Q: What kind of site includes a proline at the very end of a chain?

A: Here, a surface of strands and loops on a ToxB-like N-terminal ascomycota domain-containing protein from the Colletotrichum gloeosporioides species complex. All structures and outcomes are computed, so predictions rather than experiments decide how each variant fares.

Q: The binder is a nanobody, numbered sequentially along its chain.

The target reads: MRATLLVILTTCFAGVTIAQQTACQIELLNINQEVVDSVCIPCDSTRAMRDATAPHGAVNYQVHVDSNCGVGLDRGNLVNGATFRSAGPCTP

The starting nanobody reads: QVQLVESGGGLVRTGGSLRLSCAASGSLSSIDSRKWYRQAPGLQREWIATISSSGSIRYASSVEGRFTGSRENEETVYLYLNNLEPEDTAVYYCEVEDVETGEFYWGQGTQVTVSS

The two are predicted to dock like this:
Amino acid sequence: MRATLLVILTTCFAGVTIAQQTACQIELLNINQEVVDSVCIPCDSTRAMRDATAPHGAVNYQVHVDSNCGVGLDRGNLVNGATFRSAGPCTP
Amino acid sequence: QVQLVESGGGLVRTGGSLRLSCAASGSLSSIDSRKWYRQAPGLQREWIATISSSGSIRYASSVEGRFTGSRENEETVYLYLNNLEPEDTAVYYCEVEDVETGEFYWGQGTQVTVSS
């Protein structure tokens, strides 16, 4: 039984009930604010995300999500005006 | 190594429907999400949908409400294309990432042609 009345620990386990956040839905947006990729990334994990709309060929990112759905790149920097946005919890 | 084979494309009239299939084989233990992309002649490749290993799905806004993805098992996913429009004409590709190496794999693609 993982459910409690209210459990506020870490963001991956923080929450009101059982459906603790173990993964975060991440969207990659291009300079035109179009969503060009979306991946469910487990907390404290890395997944590739790809901007296929980049002007000089597709750009791949190694995207890490921490326990707060904070987004970082394992290497490199955002280019071409791209941004990340968290779209809430998900089931990988 | 993972091999992907897309199938199910064809010629349909505007308003028609198709079911695309993506079959994966090889070393599947290191793959996670399955993605659909499409590319029309002279255009950039466009992300369409991501299907997680659990079967949950996210769609590009251009197709949401008309396209539906599903996962049959770890090998096979589908993309149901409904209310097709000429603008949906493209080669549709299935893609995976090997999460251990960061490498992408995709198949040969399947042609979808929507006539007016």

What does D32N/R58Y/V99I do, with one mutation in each of the binder's CDR loops?

A: Computed binding goes down sharply. In the starting design, D32 forms a salt bridge with target R47, V99 rests against that same arginine, and binder R58 touches target Q25. The variant has no reliable pose. Neutral asparagine cannot keep the salt bridge, which may matter, but the three mutations cannot be separated.

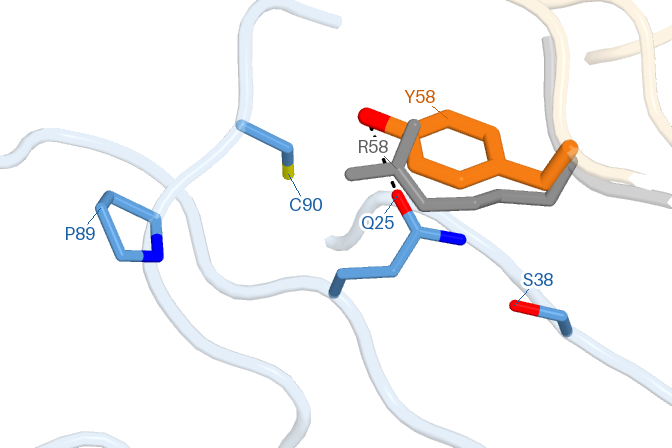
R58Y near target Q25, S38, P89 and C90, with the old side chain gray, the new one orange and target residues blue. Only one of the repeated predictions is pictured each time, with dashes for its possible hydrogen bonds; the text counts only contacts that most of the models share.

Q: What about T50D/S52G in CDR2, together with F104R in CDR3?

A: That is a large predicted loss, with no dependable placement. Binder T50 and S52 originally hydrogen-bond to the backbone of target S38 and T91, respectively, while F104 lies against target A48, R50 and N60. Glycine removes a hydroxyl, and arginine would bring positive charge close to target R50, so either could contribute.

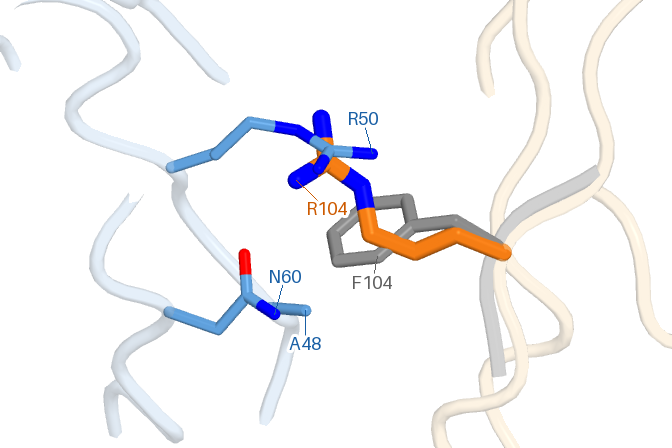
F104R laid onto the earlier design's pose, beside target A48, R50 and N60.

Q: And K35Y/F104N, in CDR1 and CDR3?

A: The calculation strongly disfavors it and settles on no pose. Tyrosine cannot reproduce binder K35's salt bridge with target D37, and asparagine offers much less nonpolar surface than F104. Both are plausible costs.

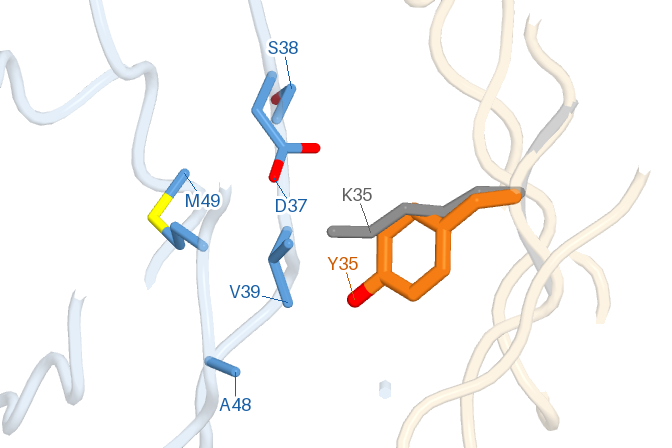
K35Y laid onto the earlier design's pose, among target D37, S38, V39, A48 and M49.

Q: How does I57T/R58S in CDR2 fare alongside V99I?

A: It is predicted to bind more tightly and becomes the best design so far, carrying all three mutations forward. Binder position 58 trades contact with target Q25 for a hydrogen bond to target S38. I99 touches target R47 as valine does, and position 57 makes no lasting contact before or after. The new bond may explain the gain, though it is not tested alone.

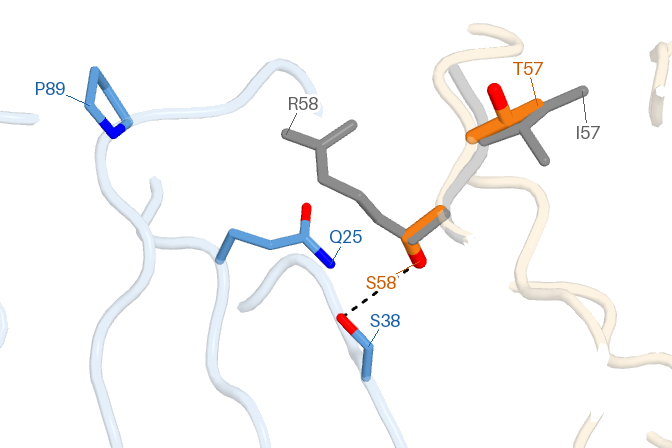
R58S and I57T, with target Q25, S38 and P89.

Q: What happens with S52A/S54D in CDR2?

A: Computed binding falls steeply, and the pose becomes uncertain. Binder S52 and S54 both hydrogen-bond to the backbone of target T91, and S54 also bonds to target P92, the terminal proline. Alanine lacks the hydroxyl, while aspartate may be repelled by backbone oxygens and the chain's terminal carboxylate.

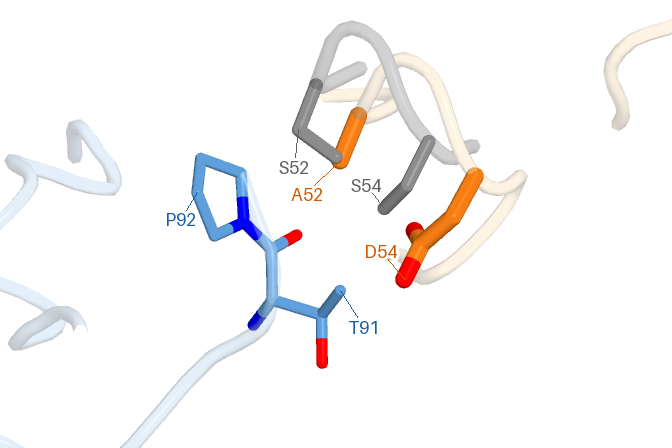
S54D and S52A beside target T91 and P92.

Q: Suppose S52A is paired with S58T, also in CDR2?

A: Computed binding is about the same, and neither mutation is kept. Binder A52 loses the bond to target T91 but still rests on P92. Binder T58 retains the bond to target S38 and adds contact with Q25. Since alanine is tolerated here, S54D looks the likelier cause of the previous loss, although T58 could be compensating.

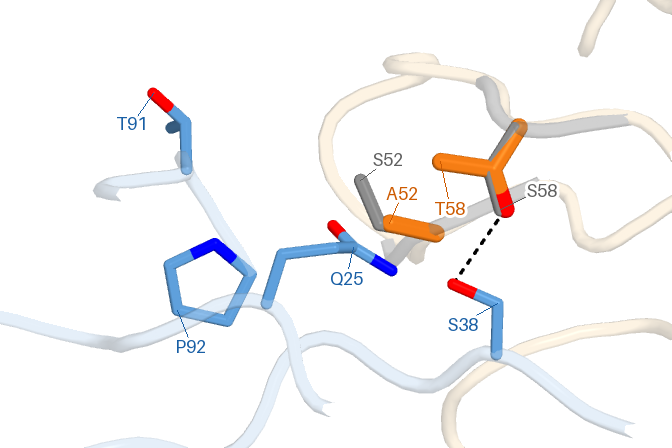
S52A and S58T, with target Q25, S38, T91 and P92.

Q: What does D32W/T50Y do, in CDR1 and CDR2?

A: It is predicted to bind much more weakly. Binder W32 gives up the salt bridge to target R47 and finds no stable partner. Binder Y50 spreads across target S38, V39 and C40, bonding to the backbone of C40 instead of S38. Elsewhere, binder S53 gains a bond to target P92, while binder E97 loses one to target A48. The added contacts apparently do not repay what is lost.

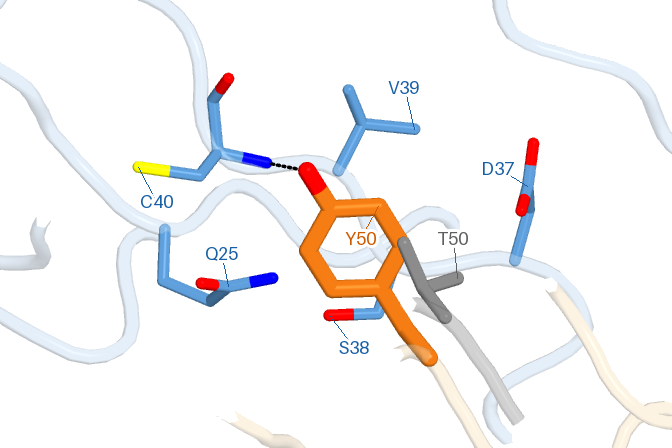
T50Y with target Q25, D37, S38, V39 and C40.

Q: And S52L/S54T in CDR2 with F104S in CDR3?

A: The predicted loss is large, and no trustworthy pose emerges. Leucine and threonine add bulk where two binder serines meet target T91 and P92, which may crowd the chain end. F104S also removes the ring that rests on target A48.

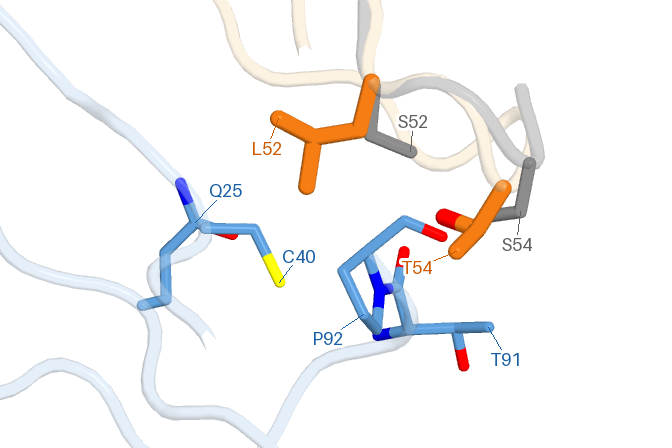
S52L and S54T laid onto the earlier design's pose, near target Q25, C40, T91 and P92.

Q: What about D32E in CDR1 with E95P/F104R in CDR3?

A: This variant is heavily disfavored by the calculation, which cannot place it reliably. Glutamate preserves the charge that binder D32 offers target R47. Proline, however, removes binder E95's salt bridge with target R50 and may distort the backbone, while F104R replaces the ring on target A48 with a positive charge. The patch around target R50 probably suffers.

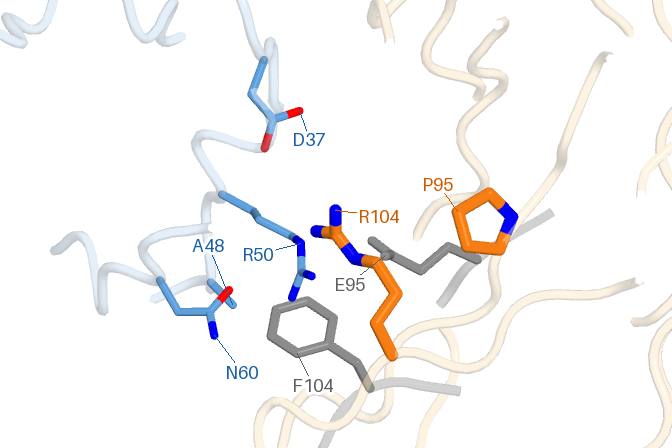
F104R and E95P near target D37, A48, R50 and N60.

Q: How does S33D/T50N fare, in CDR1 and CDR2?

A: Computed binding goes far down, with no well-defined pose. Binder S33 only grazes target V39, whereas T50 bonds to the backbone of target S38. Aspartate may sit poorly beside a valine, or asparagine may miss the geometry of threonine's bond.

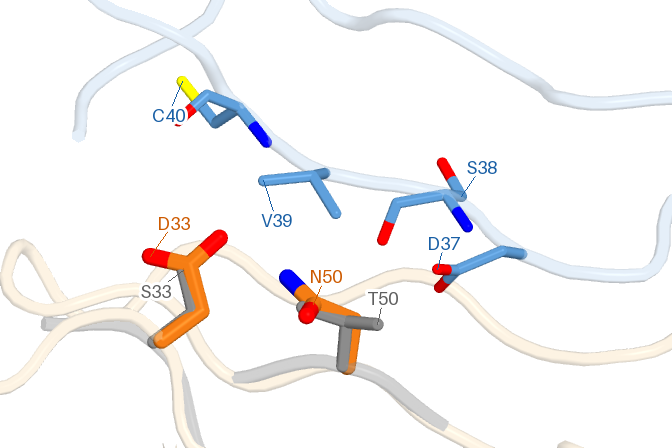
T50N and S33D laid onto the earlier design's pose, by target D37, S38, V39 and C40.

Q: What comes of S53L/S58H in CDR2?

A: The prediction is essentially unchanged, so the best design so far stands. Binder position 53 just brushes target P92 as either residue. Binder H58 exchanges the bond to target S38 for one to E27 and lies against Q25, E27 and S38. This suggests that position 58 can accommodate a larger polar side chain with a different partner.

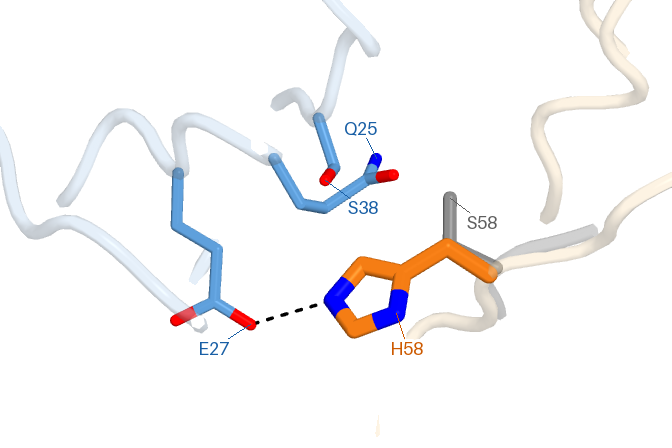
S58H beside target Q25, E27 and S38.

Q: And S52D/S54G in CDR2 with E97Y in CDR3?

A: It is predicted to bind far more weakly. Binder D52 leaves target T91 and P92 for C40, and binder G54 keeps only its backbone bond to P92. Binder Y97 still touches target A48 but bonds to Q62 instead, and binder D32 adds packing against target R47. The loosened hold on the chain end may outweigh these new contacts.

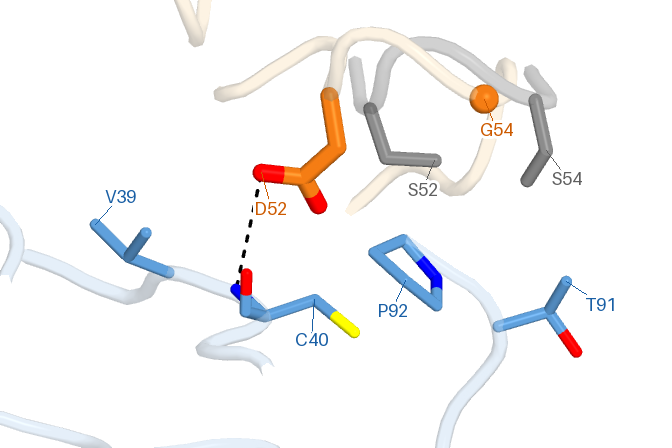
S52D and S54G, with target V39, C40, T91 and P92.

Q: What does S53V/E97W do, in CDR2 and CDR3?

A: Computed binding goes up, and both mutations join the best design so far. Binder W97 gives up glutamate's bond to the backbone of target A48 but lies against both R47 and A48. Binder framework residue Y37 also comes into contact with target R50. Since binder V53 still only skims target P92, tryptophan is the likelier contributor, its broad ring suiting an arginine and an alanine, though it is not isolated.

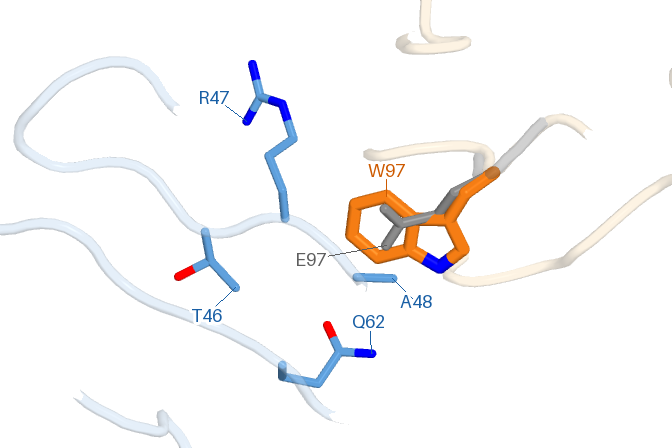
E97W with target T46, R47, A48 and Q62.

Q: How about D32Y in CDR1 with S54D/S58T in CDR2?

A: The result is a large predicted loss, without a credible pose. Tyrosine removes binder D32's salt bridge with target R47, and aspartate again replaces the serine that bonds to target T91 and P92. Binder T58 can keep the bond to target S38, as seen earlier, so suspicion falls on the other two.

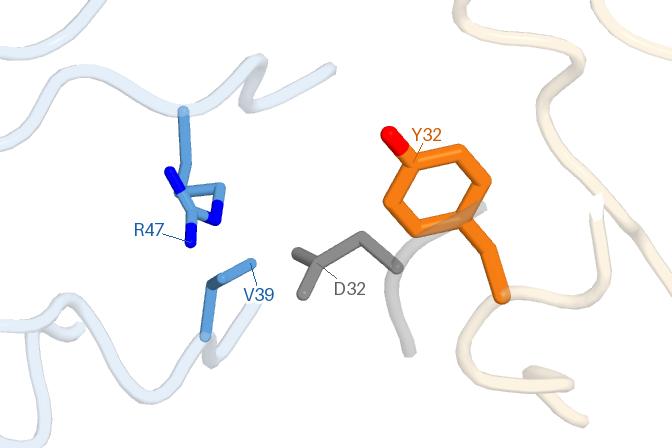
D32Y near target V39 and R47.

Q: What happens with S54A/S58F in CDR2 and W97L in CDR3?

A: The calculation disfavors it by a wide margin. Binder A54 touches target T91 but retains only the backbone bond to P92. Binder F58 covers target Q25, S38, V39, C40 and C90, yet loses the hydrogen bond to S38. Binder L97 reaches target A48 but not R47, and binder Y37 parts from target R50. The wider nonpolar contact at position 58 seems unable to offset these losses.

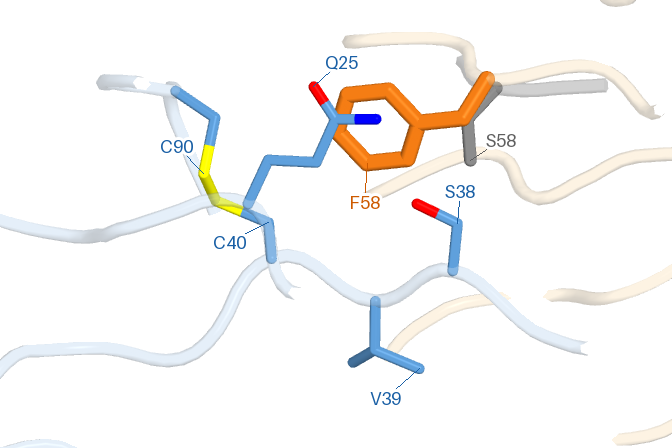
S58F among target Q25, S38, V39, C40 and C90.

Q: And S52D/S56H in CDR2?

A: Computed binding drops a long way, leaving the pose unresolved. Both binder serines hydrogen-bond to the backbone of target T91, and S52 also rests on P92. An acid and a bulky ring may fit poorly so close to the chain end.

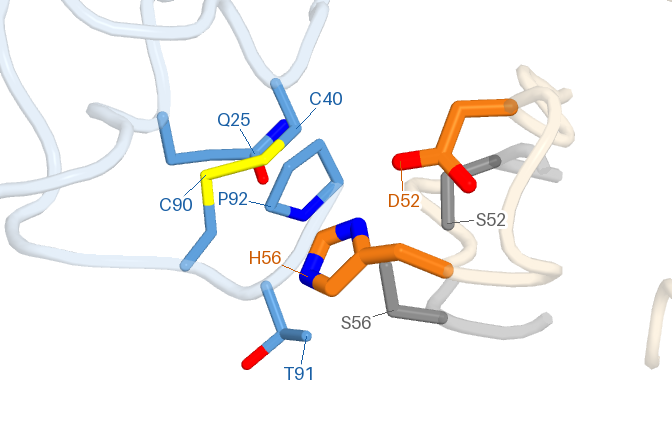
S56H and S52D near target Q25, C40, C90, T91 and P92.

Q: Which design is best overall?

A: The one carrying S53V/I57T/R58S/E97W/V99I, a large predicted gain over the start, with a confidently modelled interface.

Its sequence is: QVQLVESGGGLVRTGGSLRLSCAASGSLSSIDSRKWYRQAPGLQREWIATISVSGSTSYASSVEGRFTGSRENEETVYLYLNNLEPEDTAVYYCEVWDIETGEFYWGQGTQVTVSS

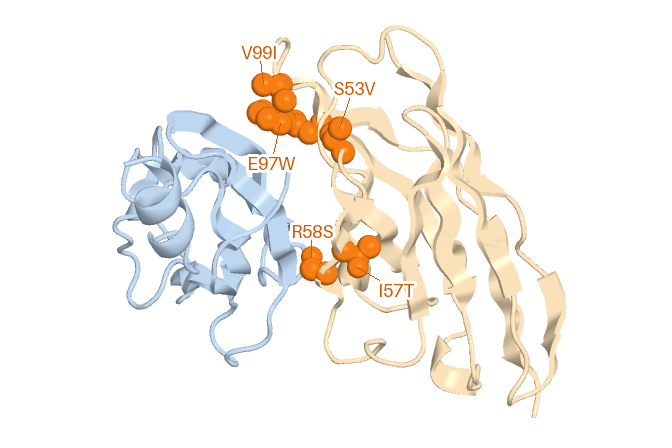
The whole final complex, with the target pale blue, the binder pale orange and side chains that differ from the start as orange spheres.

Q: What does this target want from a binder?

A: The predictions favor complementary charges: binder D32 opposite target R47, K35 opposite D37, and E95 opposite R50. They also favor packing over the target stretch from R47 to R50, supplied by binder W97, I99, F104 and Y37. In the binder framework, W47 covers target V35 through S38 and Q44 bonds to the backbone of target T53 and A54, though neither is varied.

In CDR2, the predictions favor small hydroxyl side chains: T50 for the backbone of target S38, and S52, S54 and S56 for the chain end. Alanine is tolerated at binder position 52 alongside T58. Position 58 accepts serine, threonine or histidine, each making a hydrogen bond, and position 53 seems permissive.

The changes to avoid are acids at binder positions 52 and 54, loss of the salt bridges, and replacement of T50, S54 or F104. Each appears only in combination with other mutations, so the individual costs remain inferences.